Side-chain requirements of a minibinder for ribosomal protein bL21

The surface that the binder covers on large ribosomal subunit protein bL21, from the Patescibacteria group, is formed mainly by strands and their adjoining loops. Valine, leucine, isoleucine and alanine residues give it a hydrophobic character, while glutamines and an aspartate-bearing loop offer polar partners. The binder is a helical protein of 81 residues. All structures and effects on binding described here come from computation, not from experiment.

Target sequence: MANTQAVIELSGHQHLVSKDDTFSVDQHLDLEVGKTFTTDQVLLVIEDDKATVGTPLVKGASVTLKVEELGKGKKIDISRFKAKSRYRRRKGHRQPQTKLTVTKISLK

Starting binder sequence: SLKNIKESFLELLLAILDEDDDRLIKNYFFFARVLLELYIRKGGKGSEKLERIFKELEKIYEEGNPTYENKEKVRKLVEEQ

Computed backbone of the complex, before any changes:
């Protein structure tokens, strides 16, 4: 069975992915759960132990991703408007996270 | 083939040595690590030496000392493979 892996760049981060892999990104995507999208930001492809290195992108390569879960929306801290406790302002924030599944890795 | 993976890994190390763009250097290090790990996982011959060479190159760049002399030492090691 042919195994294809790719390195893609999303939200300033690189992800080594294979078909059916699931991973999360620190980004709010304006997409509904179940929708797919395709990115051409493919930096490296490995197919049957043959590597194709992008310079900077691998031409003709793309990765299709499905939105599996949308993280909690932007956390709005109501205390910012009512309580002015500056030194108690927490670093414990949650960035929006989107869970994605790789449905397809296409080379050309 | 594992031969192609090894060759691609070595070419990436040479590309790092010749590259001035910090963002490309970081990408090439990441790609080289991916290929090295794959080569090791597949039982590639001589993987310990390749790993040692890679770590030496990482050390040079991590310590901010990629002088001509230090880079040429690593280049010779790569070319011997």
């Amino acid at each position: 069975m042919a195994n294809t892996q790719a390195v893609i760049e999303l939200s300033g981060h690189q992800h080594l992915v294979s078909k059916d892999d699931t991973f999360s990104v620190d980004q709010h995507l304006d997409l509904e759960v179940g929708k797919t999208f395709t990115t051409d930001q493919v930096l490296l492809v490995i197919e049957d132990d043959k590597a194709t290195v992008g310079t900077p992108l691998v031409k003709g390569a793309s990765v299709t991703l499905k939105v599996e879960e949308l993280g909690k929306g932007k956390k709005i801290d109501i205390s910012r408007f009512k309580a002015k406790s500056r030194y108690r302002r927490r670093k414990g924030h949650r960035q929006p996270q989107t869970k994605l599944t790789v449905t397809k890795i296409s080379l050309k | 083939s594992l031969k192609n993976i090894k060759e691609s890994f070595l070419e990436l190390l040479l590309a790092i040595l010749d590259e001035d763009d910090d963002r490309l250097i970081k990408n090439y290090f990441f790609f080289a690590r991916v290929l090295l790990e794959l080569y090791i996982r597949k039982g590639g011959k001589g993987s310990e030496k390749l790993e040692r060479i890679f770590k030496e190159l990482e050390k040079i760049y991590e310590e901010g000392n990629p002088t001509y002399e230090n880079k040429e030492k690593v280049r010779k090691l790569v070319e011997e493979q």

In the starting model, the binder's second helix places Phe30, Phe31, Val34, Leu35 and Leu38 against the target's strands, and its Asn27 forms a hydrogen bond with target Gln14. The binder's N-terminus and first helix meet the target between Asp49 and Val53. Each design is made from, and compared with, the best sequence found up to that point, called the parent.

(1) The L12V/F30T/K42H design is predicted to bind worse than the starting parent. In the parent, Leu12 of the first helix rests on target Val53; in the second helix, Phe30 covers target Val7 and Gln14, and Lys42 grazes target Asp49. The edited binder cannot be placed reliably, so its contacts are unknown. Shortening two hydrophobic side chains plausibly removes useful packing, but the effects of the three edits cannot be separated.

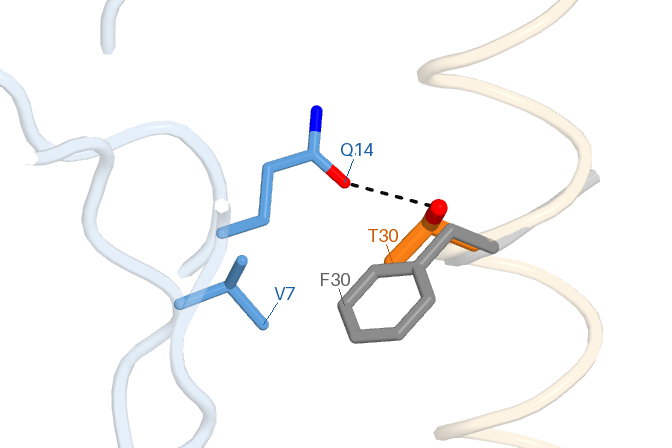
The F30T edit beside target Val7 and Gln14, with the old side chain in gray, the new one in orange and target residues in blue. The close-ups each come from a single predicted structure, whose polar contacts are dashed; only those that persist from model to model count as bonds in the text.

(2) K42R, in the second helix, leaves predicted affinity about the same. Where lysine only brushes target Asp49, arginine forms a salt bridge with it and a hydrogen bond to the backbone of target Asp48. The cost of taking these polar groups out of water may offset their interaction. The parent is retained.

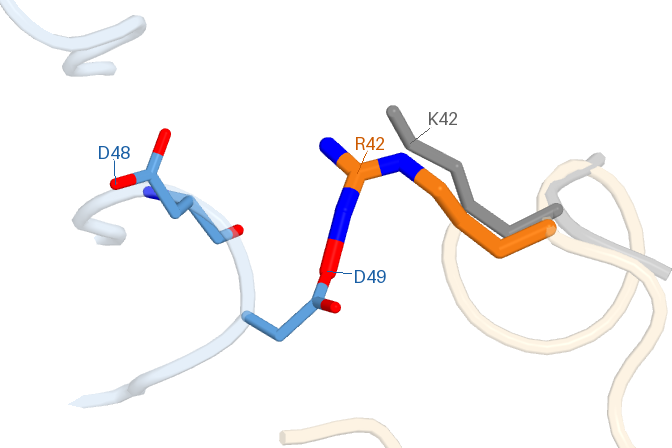
The K42R edit with target Asp48 and Asp49.

(3) With L35A, computed binding goes down. Leu35 extends from the second helix onto target Ile46 and Ala51, whereas the alanine variant yields no dependable model of the complex. Since alanine suits a helix well, the likelier cause is that its methyl group cannot fill the hydrophobic space that leucine occupies.

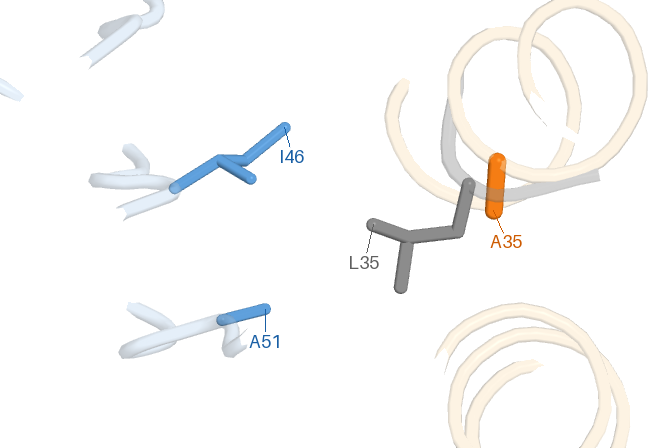
The L35A edit with target Ile46 and Ala51.

(4) I5K is disfavored by the calculation. Ile5, in the first helix, lies against target Asp49, and a lysine might be expected to pair with that acid. Instead the binder's placement becomes uncertain, which suggests that the branched, nonpolar shape of isoleucine is worth more here than a complementary charge.

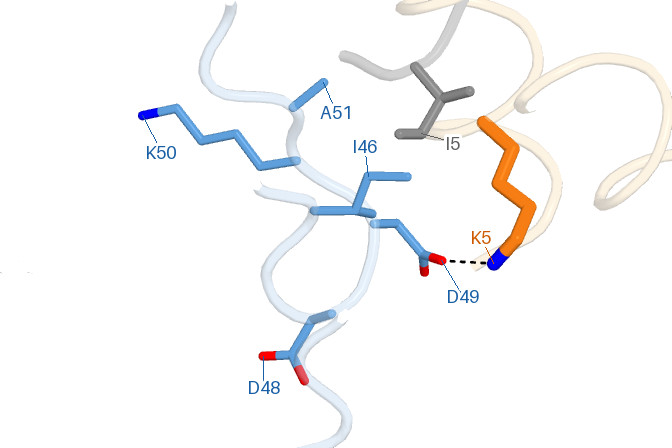
The I5K edit with target Ile46, Asp48, Asp49, Lys50 and Ala51.

(5) S1E makes no appreciable difference to computed binding, and the parent stands. The N-terminal Ser1 shares a backbone-to-backbone hydrogen bond with target Asp49, while the glutamate has no persistent contact. That bond appears dispensable in this parent, perhaps because a chain end is mobile in any case.

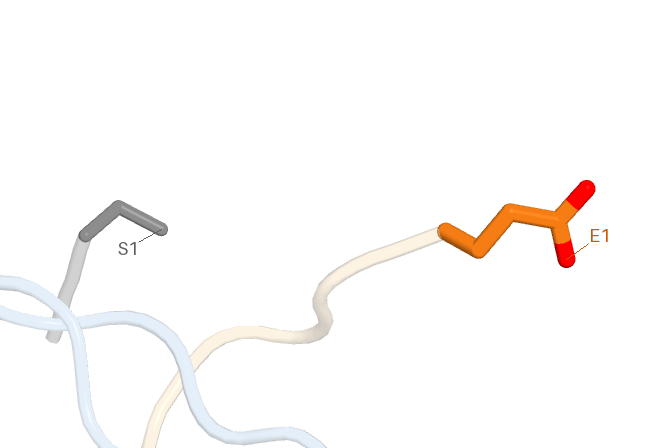
The S1E edit, with the old binder laid onto the new pose and no target residue near enough to draw.

(6) The N27G design underperforms in silico. Glycine removes the amide through which this second-helix position bonds to target Gln14, and no trustworthy bound arrangement emerges. Both the lost hydrogen bond and the tendency of glycine to loosen helices could contribute.

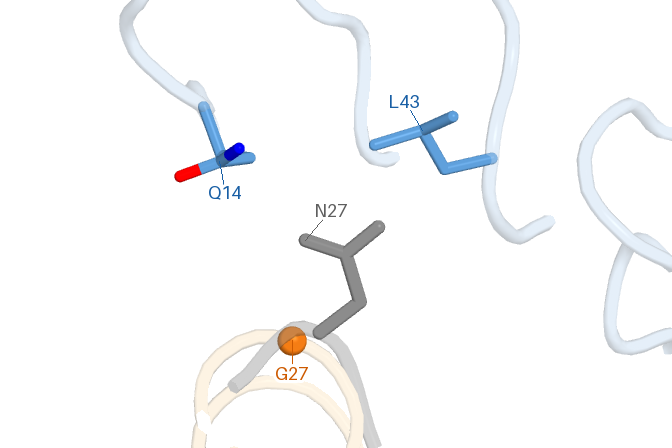
The N27G edit with target Gln14 and Leu43.

(7) Predicted affinity falls with I5E. The isoleucine that lies on target Asp49 is again replaced by a charged residue, and again the binder has no well-defined position. Repulsion between acids is possible, but it would not account for the lysine result. Loss of nonpolar packing in the first helix fits both.

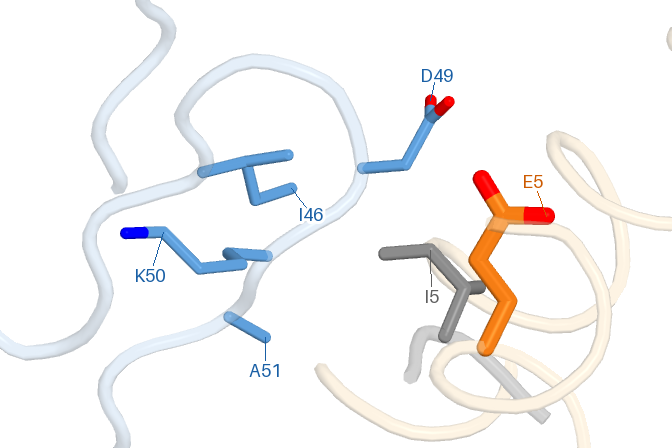
The I5E edit with target Ile46, Asp49, Lys50 and Ala51.

(8) The L2M design is predicted to bind far better and becomes the parent. At the start of the first helix, Leu2 scarcely reaches target Asp49, whereas methionine settles against target Glu47 and Lys50. Binder Lys3 also gains a backbone-to-backbone hydrogen bond with target Ala51. The flexible, unbranched side chain may let this end of the binder lie more closely along the target strand.

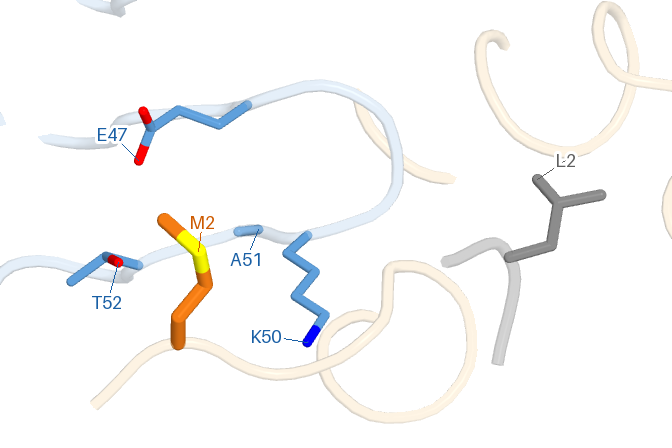
The L2M edit, with the old binder laid onto the new pose, beside target Glu47, Lys50, Ala51 and Thr52.

(9) K55R is essentially neutral in the calculation and is not carried forward. The position lies in the third helix, where neither lysine nor arginine maintains contact with the target. Little effect is expected from an exchange that preserves charge away from the interface.

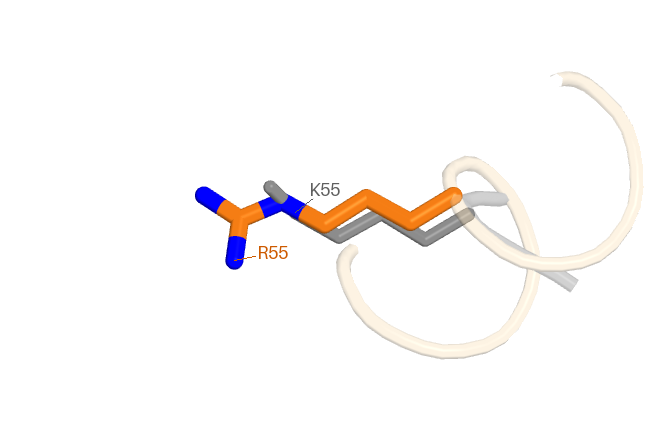
The K55R edit, with no target residue close enough to be shown.

(10) With V34H, computed binding drops sharply. Histidine keeps the contact that valine makes from the second helix to target Leu16, and binder Met2 and Ile5 even add contacts with target Ala51 and Lys50, respectively. The contacts alone therefore do not explain the loss. A larger, polar ring may be poorly accommodated on this hydrophobic patch.

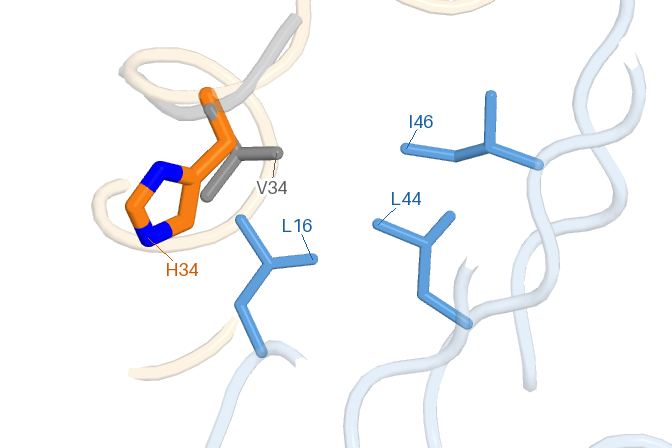
The V34H edit with target Leu16, Leu44 and Ile46.

(11) The L38K design is predicted to bind about as well as the parent, which is kept. Both side chains reach from the second helix to target Ile46. The methylene groups of lysine probably stand in for leucine while its charged tip remains in water.

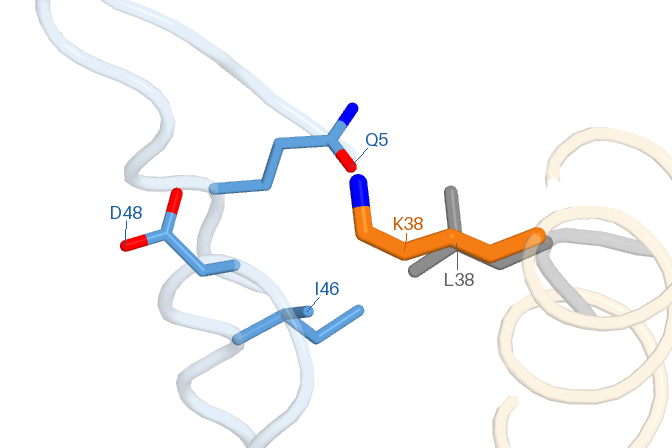
The L38K edit with target Gln5, Ile46 and Asp48.

(12) V34F is strongly disfavored by the calculation. The ring touches target Ile46 as well as Leu16, and binder Met2 and Ser8 gain contacts with target Ala51. However, binder Phe30 loses target Val7 and Gln14, and binder Phe31 loses target Val53. The added bulk seems to lever the preceding turn of the second helix off the surface, so hydrophobicity alone appears insufficient at position 34.

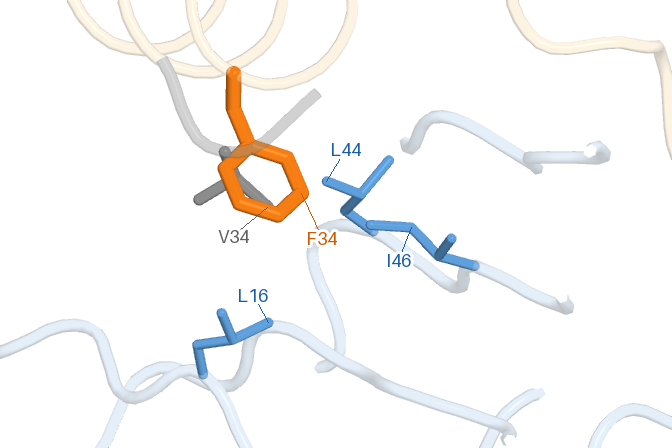
The V34F edit with target Leu16, Leu44 and Ile46.

(13) N27D lowers predicted affinity. Aspartate preserves the hydrogen bond to target Gln14, and binder Ile5 gains a contact with target Lys50, so no missing interaction accounts for the result. A negative charge may be costly to bury here, or may be repelled by target Glu9. Taken with the glycine variant, this suggests a preference for a neutral amide at this second-helix site.

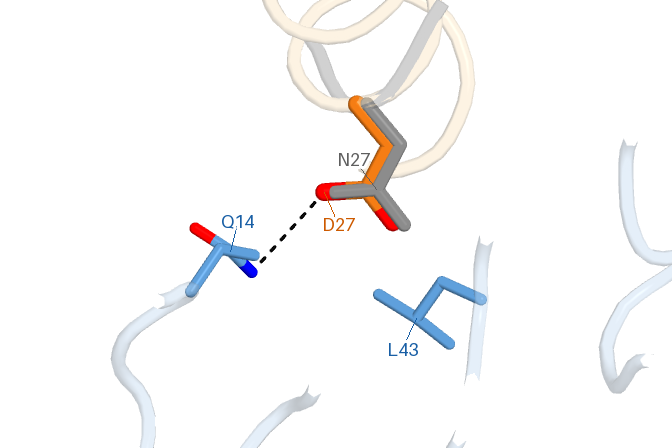
The N27D edit with target Gln14 and Leu43.

(14) With L38Y, computed binding goes up, and the edit joins L2M in the parent. Tyrosine retains the packing of leucine on target Ile46 and extends to target Asp49, which it both touches and hydrogen-bonds. The first helix also adjusts: Met2 trades target Glu47 and Lys50 for Asp49, Lys3 loses its bond to target Ala51, and Asn4 meets target Lys50 and bonds to the Ala51 backbone. Tyrosine plausibly suits this boundary between hydrophobic strand and acidic loop because it engages both, which neither leucine nor lysine does.

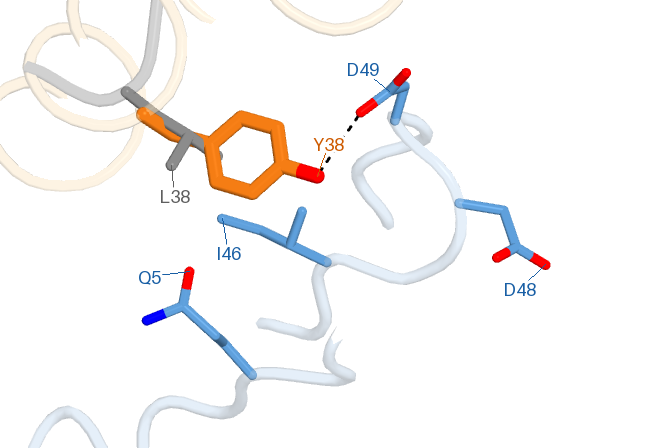
The L38Y edit with target Gln5, Ile46, Asp48 and Asp49.

(15) The V34T design is predicted to bind far worse. Threonine has nearly the shape of valine and touches the same target residues, Leu16 and Leu44. Further along the second helix, Tyr38 shifts its packing and hydrogen bond from target Asp49 to Asp48, while binder Ser1 gains a backbone hydrogen bond to Asp49. Burial of a hydroxyl among leucines is a likely penalty, possibly compounded by the tyrosine shift. Polarity thus seems to matter here as well as size.

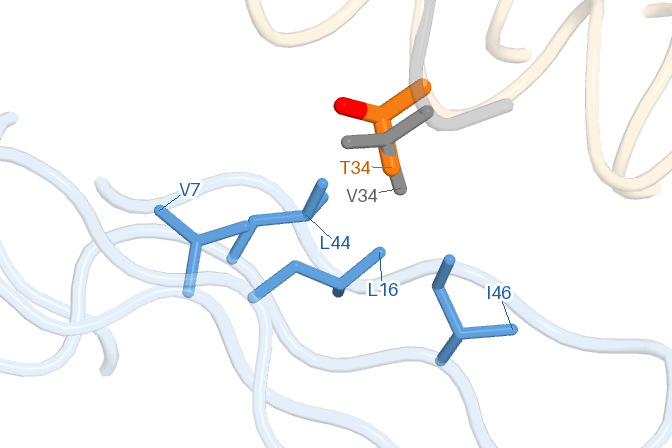
The V34T edit with target Val7, Leu16, Leu44 and Ile46.

(16) The N4E/D21S/F31A design outperforms the parent in silico, and all three edits are carried forward. In the first helix, Glu4 gives up the contacts of asparagine with target Lys50 and the Ala51 backbone, and only skims Asp49 and Lys50. Loop position 21 has no lasting target contact in either form. In the second helix, Ala31 keeps target Leu44 but relinquishes Val7, Leu43 and Val53. Elsewhere, binder Arg23 gains a salt bridge with target Glu9, binder Leu24 meets target Pro56, and binder Ser1 bonds to the backbone of target Asp49, although binder Arg41 loses its bond to target Gln5. Removing the ring may let the start of the second helix approach the target, but no edit is tested alone, so none can be given the credit.

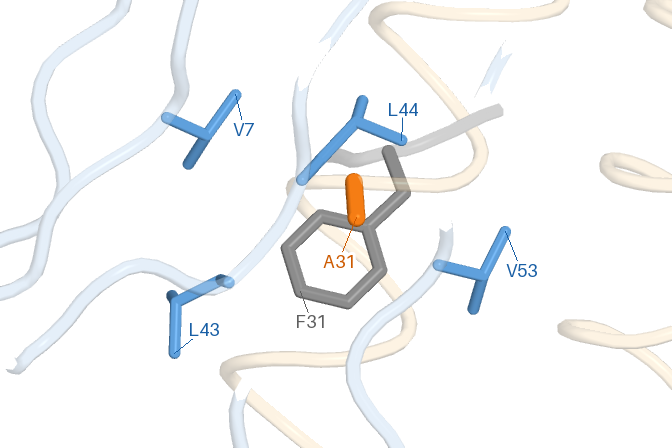
The F31A edit with target Val7, Leu43, Leu44 and Val53.

(17) With S1K/E11F/V34Y, predicted affinity falls steeply. Lys1 loses the terminal backbone bond and barely reaches target Asp49, while Phe11 in the first helix lies on target Val53 and Thr55, which glutamate only grazes. Tyr34 keeps target Leu16 but exchanges Val7 and Leu44 for Ile46 and a hydrogen bond to Gln5, and binder Leu35 loses target Ala51. Crowding at position 34 would agree with the earlier ring substitutions, although the other edits may contribute.

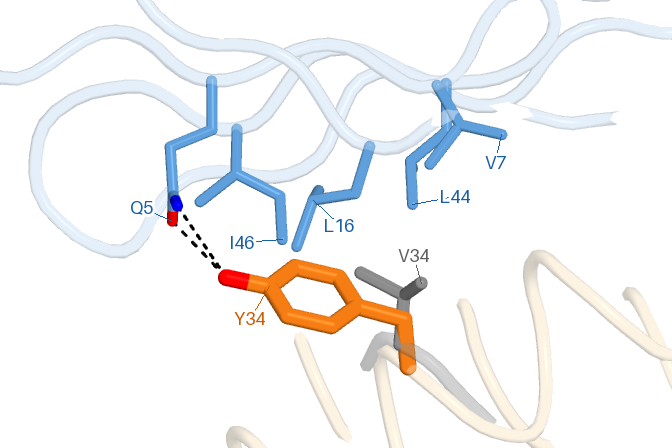
The V34Y edit with target Gln5, Val7, Leu16, Leu44 and Ile46.

(18) F30M is predicted to bind worse than the parent. Phe30 spreads from the second helix across target Val7, Gln14 and His15, whereas methionine reaches only Gln14. A broad, flat ring apparently covers this surface better than a narrow chain, which is also consistent with the earlier design containing F30T.

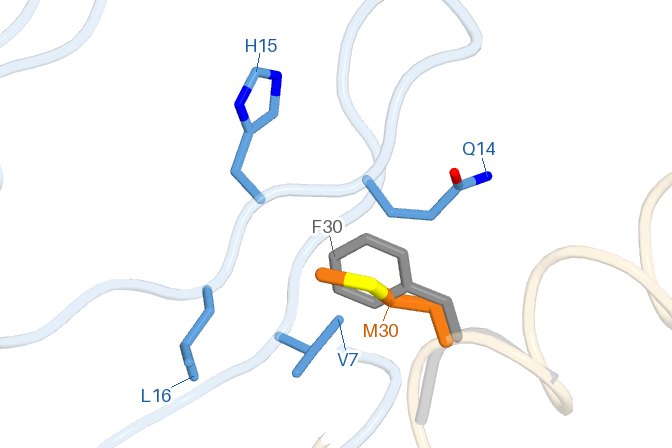
The F30M edit with target Val7, Gln14, His15 and Leu16.

(19) The S8W/R23F/N27I design underperforms by a wide margin in silico. In the parent, Ser8 of the first helix bonds to the backbone of target Ala51. In the second helix, Arg23 pairs with target Glu9, and Asn27 bonds to target Glu9 and Gln14 while resting on Leu43. The variant cannot be positioned with confidence. Loss of these polar links and the bulk of tryptophan are both plausible causes, and their shares are unresolved.

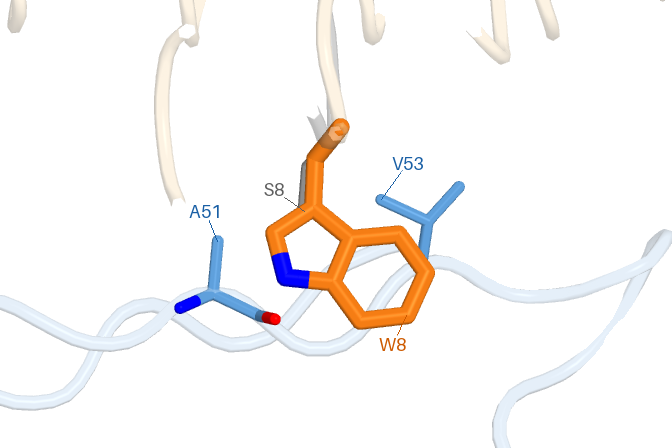
The S8W edit with target Ala51 and Val53.

The best design overall is design 16, which carries L2M/N4E/D21S/F31A/L38Y. It is predicted to bind far better than the starting sequence, and its interface is modelled with confidence.

Final binder sequence: SMKEIKESFLELLLAILDEDSDRLIKNYFFAARVLLEYYIRKGGKGSEKLERIFKELEKIYEEGNPTYENKEKVRKLVEEQ

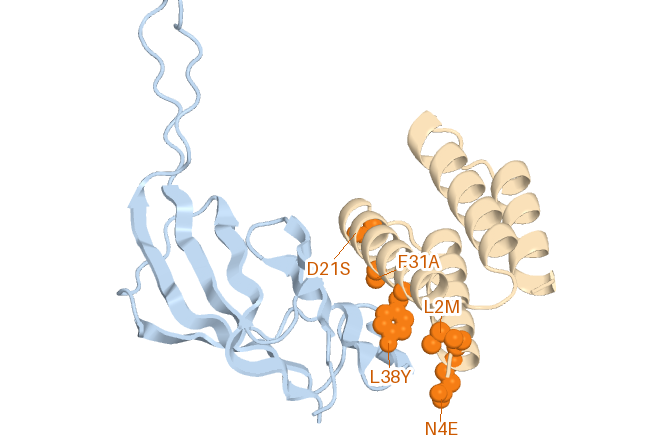
The whole final complex, with the target in pale blue, the binder in pale orange and side chains that differ from the start as orange spheres.

The predictions favor a binder whose second helix fits the target's hydrophobic strands closely. They call for a small, nonpolar valine at position 34 over target Val7, Leu16 and Leu44, an aromatic ring at position 30, and a leucine-sized side chain at position 35. Position 31 can be as small as alanine, at least alongside N4E/D21S. Around this core, the calculation favors a neutral asparagine at position 27 for target Glu9 and Gln14, and a tyrosine at position 38 spanning target Ile46 and Asp49. Binder Arg23 complements target Glu9, although its contribution is not isolated. In the first helix, methionine is preferred at position 2 and isoleucine at position 5.

The edits to avoid, on these predictions, are those that add bulk or polarity at position 34, put a charge at position 5, introduce glycine or aspartate at position 27, or reduce the packing at positions 30 and 35. The single edits tried at positions 1, 42 and 55 change little, and an added contact does not by itself raise predicted affinity.